Researcher: The target is a DUF930 domain-containing protein from Hyphomicrobiales.

Target sequence: MVKPSRMLSERVLDDPRSKNARKELSALAPADQVEQLCNLEAMAQVGAWSKELLPDRVVAYAMADTKMVGNDFSADGAALHSQRVWYQLKFKCELSPDHKKVAAFEFMVGEPIPKEDWGEHSLPDENGSLD

Starting minibinder: MRRRRRRRARWPLENITEEEFMKLYESRMEELLNGNGGDASPEDYLAVMAEYQILYFALFEAEP

Modelled complex:
């Protein structure tokens, strides 16, 4: 597990270019707010960590249910999309007590998910529909 | 069938389909990563990513 010392999602959301994202995030149901905030942190951290990955989507529940225990949101079977490939992703996301900020984060980028398995996990191919 | 609709200029996100949204995102990411100015800063990349990831969820996945 990689455990960065600096959280990135708050700064991203404070950027004036993220005004629409902040508004939509605050309008989501509380559990969805946690999930999307943690997904944002995951993409930001993987992008800062890797010189080759360019994260552009995360599905926290792709291969396993997520868990929320106290302030800890865990995604043991997430998937991360980069450059037309879905990768295994595992992350643990500790939230501030009001659930508005990420207080701690750790992650592990796994192997590419075989393309024949994407449909099973509802992961889209290019622009394709999963229906 | 002839449909002629004039609308005020509106944000592209208001009547956008999922496919149109993803094409806009891909185009923005390509411009950011392969544009005339060279590599995007981490802050530029993350701002675009945050906007599109959260808006996608809000528009197409979240329940009203």
């Amino acid at each position: 597990m990689v455990k960065p010392s600096r959280m990135l999602s708050e700064r991203v959301l404070d950027d004036p270019r993220s005004k629409n994202a902040r508004k939509e995030l605050s309008a989501l149901a509380p559990a969805d707010q946690v999930e999307q905030l943690c997904n944002l942190e995951a993409m930001a951290q993987v992008g800062a960590w890797s010189k080759e990955l360019l994260p552009d989507r995360v599905v926290a529940y792709a291969m396993a249910d997520t868990k929320m225990v106290g302030n800890d949101f865990s995604a043991d079977g997430a998937a991360l999309h980069s450059q037309r490939v879905w990768y295994q992703l595992k992350f643990k996301c500790e939230l501030s007590p009001d659930h508005k900020k990420v207080a701690a984060f750790e992650f592990m980028v796994g192997e590419p998910i075989p393309k024949e398995d994407w449909g099973e996990h509802s992961l889209p191919d290019e622009n394709g529909s999963l229906d | 069938m002839r449909r002629r609709r004039r609308r005020r200029a509106r944000w592209p996100l208001e009547n956008i389909t999922e496919e149109e949204f993803m094409k806009l995102y891909e185009s923005r990411m390509e411009e950011l990563l392969n544009g005339n100015g060279g590599d995007a800063s981490p802050e530029d990349y993350l701002a675009v990513m945050a906007e599109y990831q959260i808006l996608y969820f809000a528009l197409f996945e979240a329940e009203p």

Modeller: The structures and the effect of every mutation are computed predictions, with no laboratory measurement behind them.

Researcher: What do Y45I and L55N, both in the binder's second helix, do to the starting design?

Modeller: Predicted binding is about the same. Binder Tyr45 rests against target Leu54 and hydrogen-bonds to the target backbone at Pro55, whereas isoleucine makes no lasting contact. Asn55 only grazes target Glu24, which leucine packs against, and binder Tyr25 loses its hydrogen bond to the backbone of target Asp56. These contacts seem dispensable here. The starting design remains the current lead.

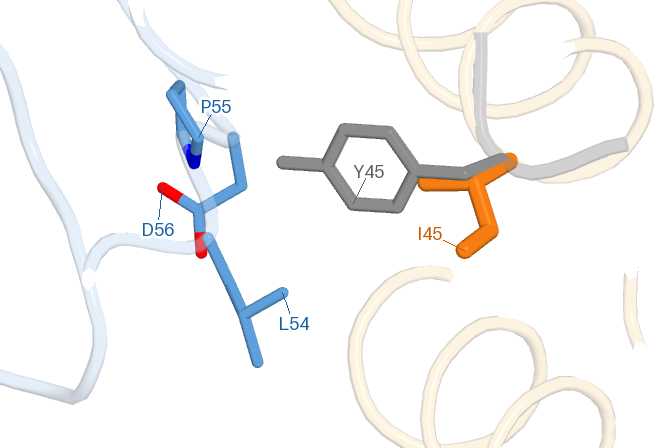
Y45I beside target Leu54, Pro55 and Asp56, with the old side chain gray, the new one orange and the target's residues blue. Dashes in these pictures mark polar contacts in a single prediction; the text counts only contacts that most of the models share.

Researcher: How about Y25F and L33A in the first helix, with L46V in the second?

Modeller: The modelled interface is no better or worse, so none is kept. Phe25 lacks tyrosine's hydroxyl and leaves target Asp56, while Ala33 no longer reaches target Leu54. The shorter Val46 keeps target Ala44 but gives up Val12. The binder shifts, and its Gln53 loses a hydrogen bond to target Gln36. The contacts don't explain why this costs nothing.

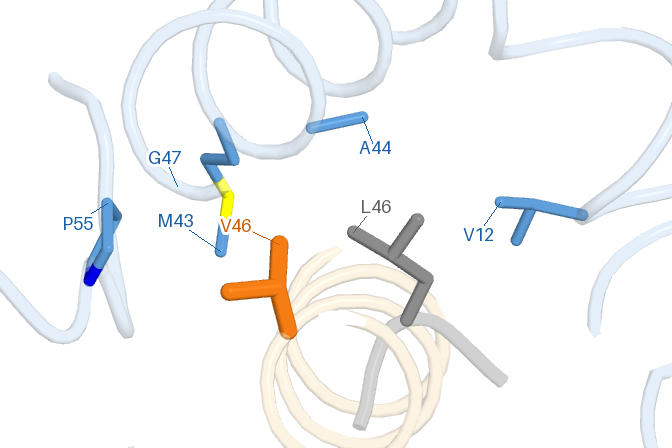
L46V with target Val12, Met43, Ala44, Gly47 and Pro55.

Researcher: What happens with E43P and L55F in the second helix?

Modeller: This design outperforms the start by a wide margin in silico and becomes the current lead. Phe55 lies against target Asn20 as well as leucine's partner, Glu24, plausibly because its ring covers more of that helix. Pro43 only brushes target Asp15 and Arg17, much as glutamate brushes Arg17, but proline can stabilize the beginning of a helix.

The binder also repositions, bringing its Glu18 and Glu19 onto target Gly128 and Asn127. That comes at a price: binder Tyr25 leaves target Asp56, binder Glu26 approaches that like charge, and binder Asp44 loses its salt bridge to target Arg17. Neither mutation can take sole credit.

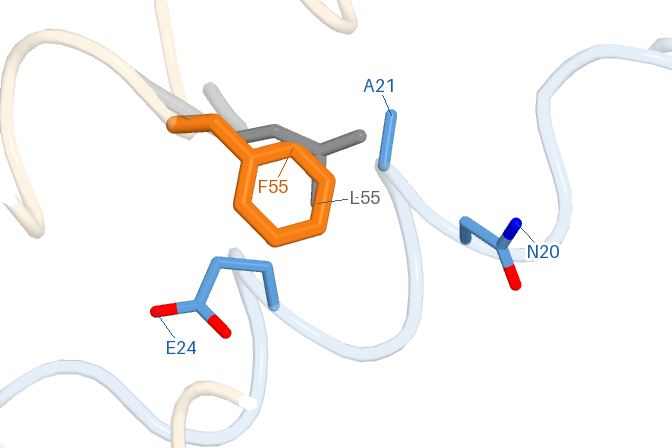
L55F with target Asn20, Ala21 and Glu24.

Researcher: On that background, what about M29F in the first helix and S41M in the loop between the helices?

Modeller: The design performs on a par with the current lead in silico, and neither mutation stays. Phe29 sits against target Asp56 just as methionine does. Ser41 hardly reaches target Gly47 and Ala48, while the longer Met41 packs against Gly47 and Pro55. Binder Glu26 trades its closeness to target Asp56 for a salt bridge with Arg84, and binder Tyr45 regains target Leu54. The added contacts bring no predicted gain.

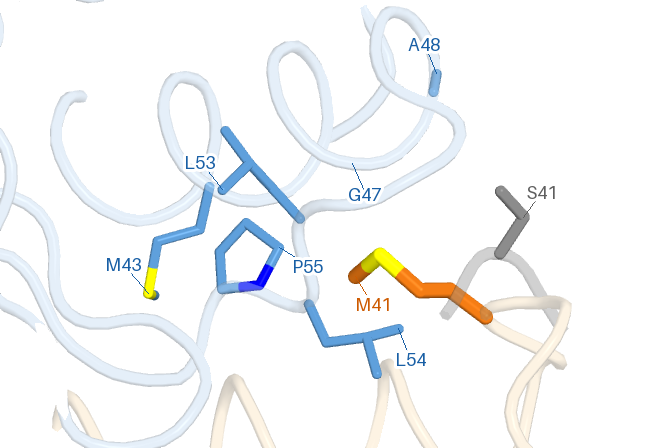
S41M with target Met43, Gly47, Ala48, Leu54 and Pro55.

Researcher: And E19A and S27A in the first helix, together with S41T?

Modeller: The design is predicted to bind more tightly, so all three join the current lead. Thr41 settles against target Ala48, which serine only skims, and its extra methyl group may suit that small nonpolar partner. Ala19 keeps glutamate's contact with target Asn127 while removing a negative charge near an acidic loop. Neither residue at binder position 27 holds a contact, though alanine generally favors a helix. Any of these could contribute.

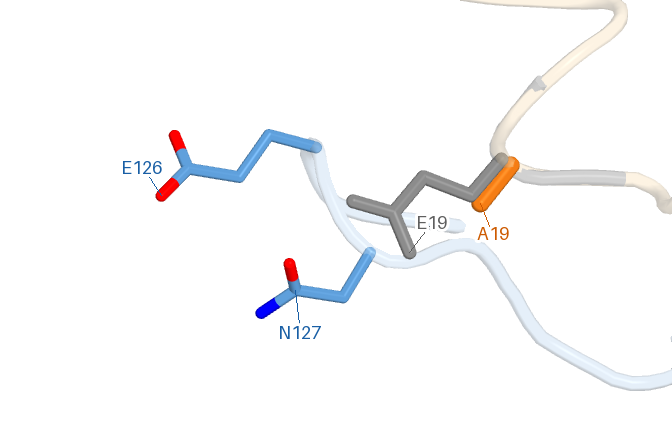
E19A with target Glu126 and Asn127.

Researcher: What comes of T41N with P43E, which restores the original glutamate?

Modeller: The modelled interface deteriorates sharply. Asn41 abandons target Ala48 and only grazes Arg17. Unlike the lightly touching proline, Glu43 forms a salt bridge with target Arg17, but it also sits near the negative Asp15. Binder Glu18 and Ala19 lose their hold on the target's Asn127 to Ser129 loop, including a backbone hydrogen bond. That may outweigh the salt bridge, and the current lead stays.

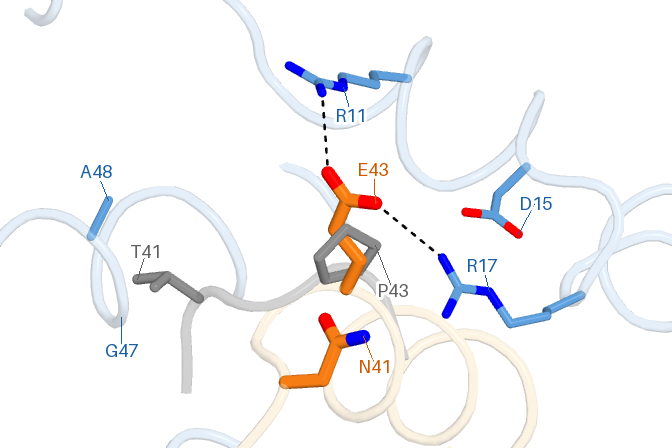
P43E and T41N with target Arg11, Asp15, Arg17, Gly47 and Ala48.

Researcher: How does the design with A9I, T41M and A58I fare?

Modeller: It is a much poorer predicted binder than the current lead. Met41 exchanges target Ala48 for Gly47 and Pro55, and neighboring binder Ala40 comes off target Leu54. In the second helix, Ile58 adds target Leu28 to alanine's contact with Glu24, yet binder Glu18 leaves target Gly128. Position 9, in the binder's opening loop, has no stable contact either way. The bulkier side chains may disturb how the binder sits.

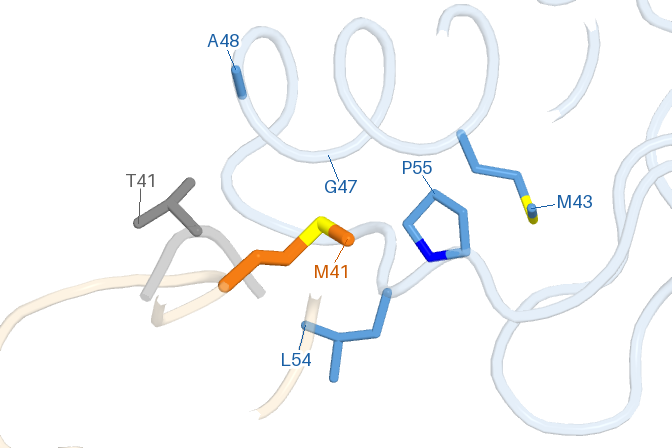
T41M with target Met43, Gly47, Ala48, Leu54 and Pro55.

Researcher: What about R10V in that opening loop, paired with M29F?

Modeller: Predicted binding hardly changes, and the current lead stands. Arg10 forms a salt bridge with target Glu24, which the uncharged valine only brushes. Phe29 again keeps target Asp56, and binder Glu26 again pairs with target Arg84. Binder Met49 gains target Pro55, while binder Ala19 loses target Asn127. Either the Arg10 bridge matters little or the gains offset it.

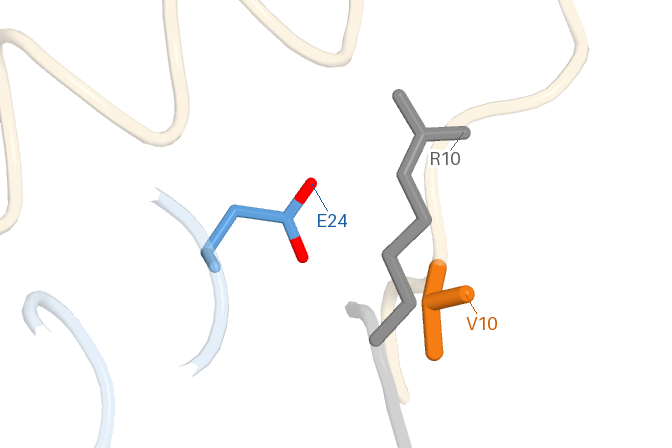
R10V beside target Glu24, with the old binder laid onto the new pose.

Researcher: What is the effect of A40F, L46T and Y52N?

Modeller: The design underperforms badly in silico and is dropped. Its placement on the target is too uncertain to describe new contacts. In the current lead, loop residue Ala40 meets target Leu54, while on the second helix Leu46 covers target Val12 and Ala44, and Tyr52 lies against target Asp56 and Arg57. Phenylalanine might crowd the first site, and the smaller polar residues might leave the others uncovered.

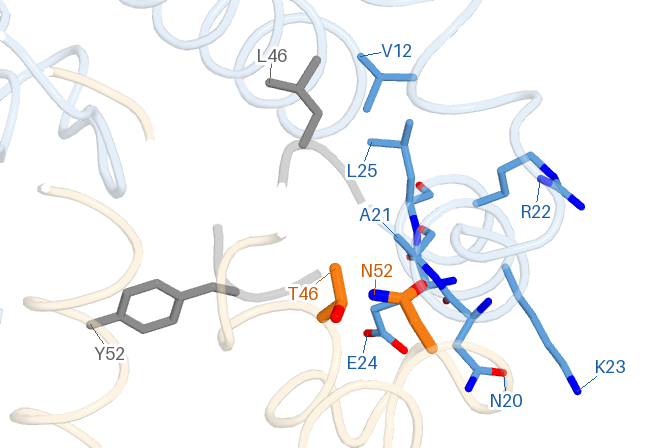
L46T and Y52N, with the variant laid onto the earlier design's pose and target Val12 and Asn20 through Leu25 drawn.

Researcher: And L33I with T41M?

Modeller: This design is predicted to bind more weakly than the current lead. Ile33 retains leucine's contact with target Leu54. Met41 again moves from target Ala48 to Gly47 and Pro55, and binder Ala40 again loses Leu54. Binder Glu18 also lets go of target Gly128 and Ser129. The recurring loop change casts suspicion on methionine, though isoleucine isn't cleared.

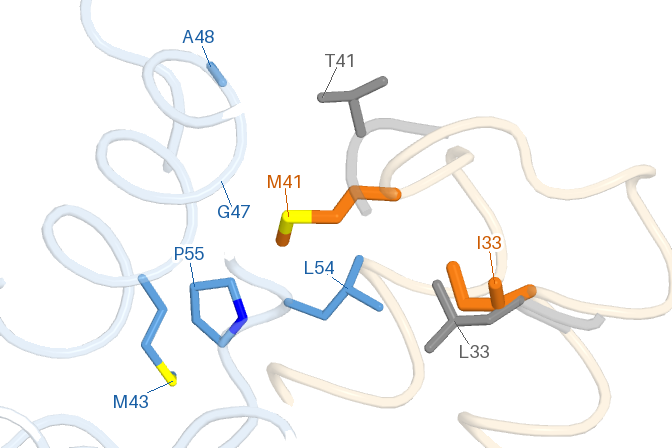
T41M and L33I with target Met43, Gly47, Ala48, Leu54 and Pro55.

Researcher: Suppose R10V, T41M and A58I are combined?

Modeller: The modelled interface deteriorates, so the current lead holds. Val10 loses arginine's bridge to target Glu24, and Ile58 reaches both Glu24 and Leu28. Met41 leaves target Ala48 to spread over Gly47, Leu54 and Pro55. Binder Asp44 and Gln53 gain target Arg17 and Leu40, respectively, but binder Ala40 loses target Leu54 and binder Leu46 loses target Ala44. The new packing seems a poor trade for the old.

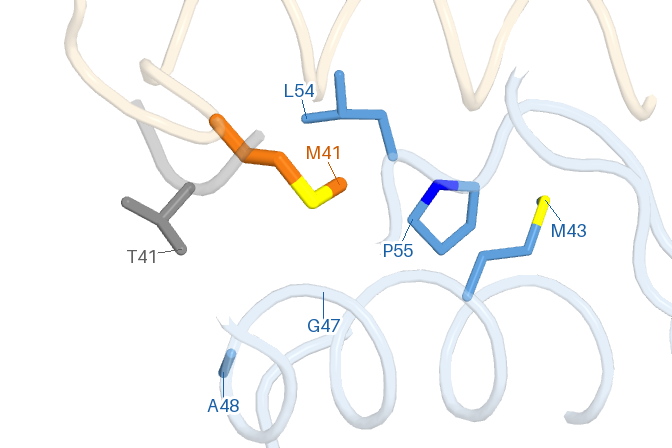
T41M among target Met43, Gly47, Ala48, Leu54 and Pro55.

Researcher: What do E26G in the first helix and L46Y and Q53R in the second do?

Modeller: Predicted binding is far weaker, and none is kept. Gln53 hydrogen-bonds to target Gln36 and the backbone of Val58, and packs against Met43. Arginine gives these up for a bond to the target backbone at Asp56, placing its positive charge against target Arg57. Tyr46 adds target Met43 to Val12 and Ala44. Gly26 removes the like charge near target Asp56, but glycine tends to weaken helices. The binder shifts, and its Glu18 and Ala19 lose the target's Asn127 to Ser129 loop. Losing glutamine's bonds is one plausible cause.

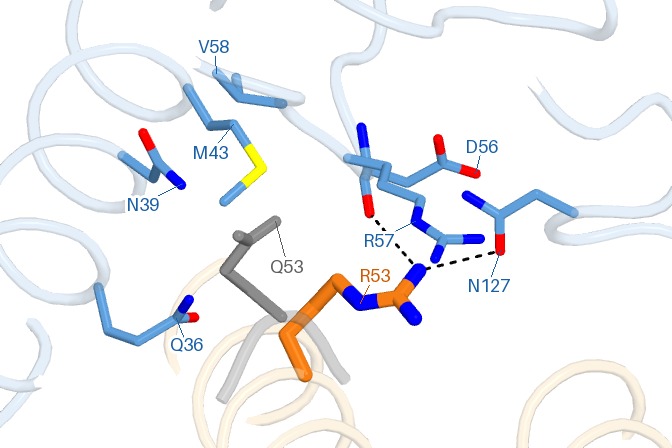
Q53R with target Gln36, Asn39, Met43, Asp56, Arg57, Val58 and Asn127.

Researcher: What about just T41M and A58I?

Modeller: The pair underperforms the current lead in silico. Met41 swaps target Ala48 for Gly47 and Pro55, Ile58 extends to target Leu28, and binder Ala40 and Leu46 again lose target Leu54 and Ala44. The outcome is similar with R10V included, so that mutation seems to matter little. It is worse with A9I, for reasons the contacts leave unclear. Every design replacing Thr41 with methionine falls behind, although methionine replacing serine, alongside M29F, is neutral. That suggests an advantage for threonine.

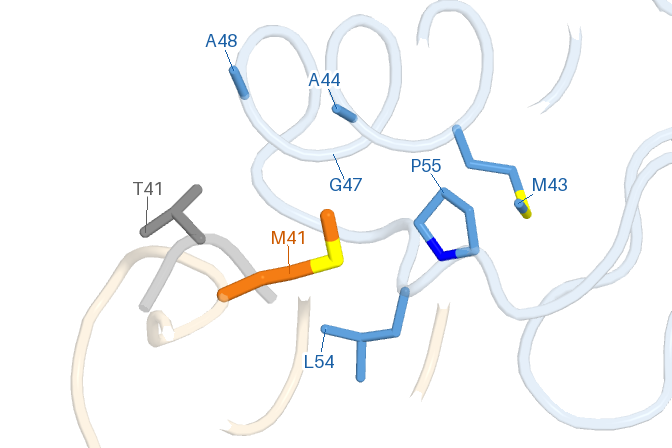
T41M with target Met43, Ala44, Gly47, Ala48, Leu54 and Pro55.

Researcher: How do L46K, A58R and E61D, all on the second helix, turn out?

Modeller: They make a far poorer predicted binder and are not carried forward. Lys46 keeps target Val12 but loses Ala44, putting a charge at a nonpolar site. Arg58 turns alanine's contact with target Glu24 into a salt bridge and touches Leu28. Asp61 preserves glutamate's hydrogen bond to target Tyr61. Binder Glu18 and Ala19 again release the target loop, and the new bridge apparently cannot compensate.

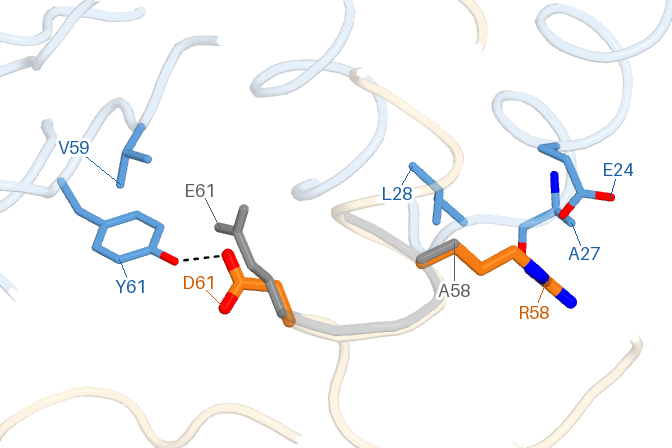
A58R and E61D with target Glu24, Ala27, Leu28, Val59 and Tyr61.

Researcher: And E26I, L46I and E61D?

Modeller: In silico, this design falls well short of the current lead. Ile26 removes the like charge near target Asp56 and just grazes His81. Ile46 holds target Val12 but not Ala44, so shape may matter there as well as hydrophobicity. Asp61 keeps target Tyr61 and adds a salt bridge to Arg57, while binder Glu30 pairs with target Arg84. The hold on the target loop rearranges: binder Glu18 detaches, Ala19 moves to target Gly128, and binder Lys23 takes over Asn127.

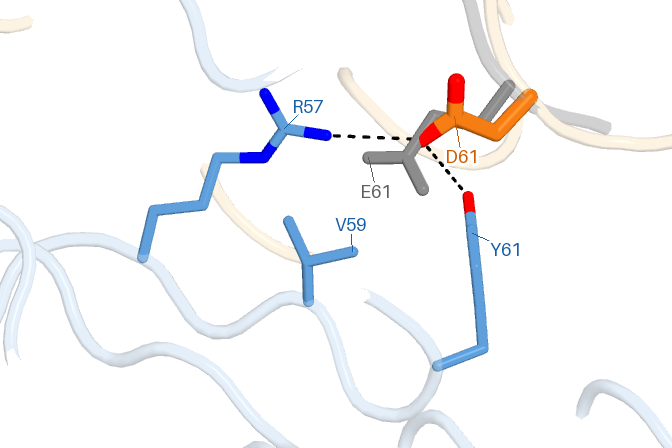
E61D with target Arg57, Val59 and Tyr61.

Researcher: What happens with E26Q, F57E and E61W?

Modeller: Weaker binding is predicted. Binder Phe57 packs against target Leu28, Asp32 and Gln36. Glutamate retains only Gln36 of these, gaining a salt bridge to target Arg57 and a hydrogen bond to Tyr61, but sitting near the negative Glu35. Trp61 exchanges the bond to target Tyr61 for contact with Ser122. The neutral Gln26 only skims target His81 and Glu126, and binder Glu18 and Ala19 lose the target loop. Polar contacts may be a poor substitute for the ring's packing.

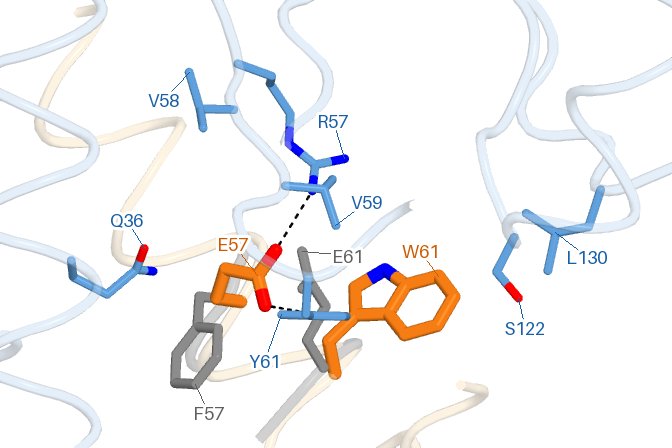
F57E and E61W with target Gln36, Arg57, Val58, Val59, Tyr61, Ser122 and Leu130.

Researcher: Which design is best overall?

Modeller: The current lead, carrying E19A, S27A, S41T, E43P and L55F. It far outperforms the start in silico, and its interface is predicted with confidence.

Final sequence: MRRRRRRRARWPLENITEAEFMKLYEARMEELLNGNGGDATPPDYLAVMAEYQIFYFALFEAEP

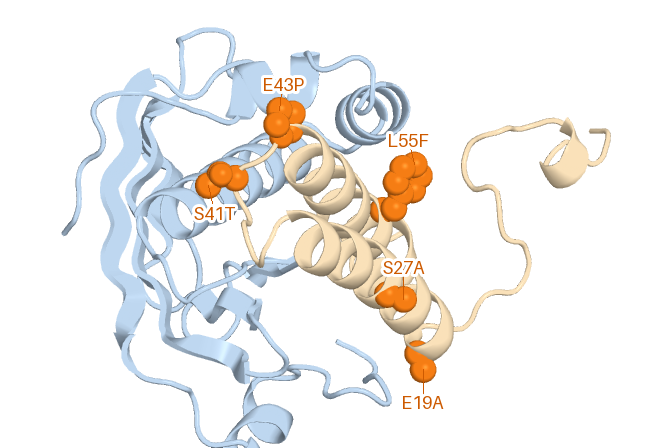
The whole final complex, with the target pale blue, the binder pale orange and the side chains that differ from the start as orange spheres.

Researcher: What does this target want from a binder?

Modeller: The predictions favor a largely nonpolar face on the binder's second helix, though mutations come in groups, so individual preferences are inferred. Binder Leu46 covers target Val12 and Ala44, Met49 meets Met43, Ala50 meets Leu40, and Ile54 lies against Ala21, Glu24 and Leu25. Aromatic rings at binder positions 52, 55 and 57 extend the packing, while Gln53 supplies neutral hydrogen bonds to target Gln36 and Val58.

Around that face, they favor proline at binder position 43, compact Ala40 and Thr41 against target Leu54 and Ala48, and a first helix whose Glu18 and Ala19 reach the target's Asn127 to Ser129 loop.

They discourage extra bulk at binder positions 40, 41 and 58, polar or charged residues at 46, and new charges at 53 or 57. An added salt bridge is not expected to pay off if it costs nonpolar packing or the hold on that target loop.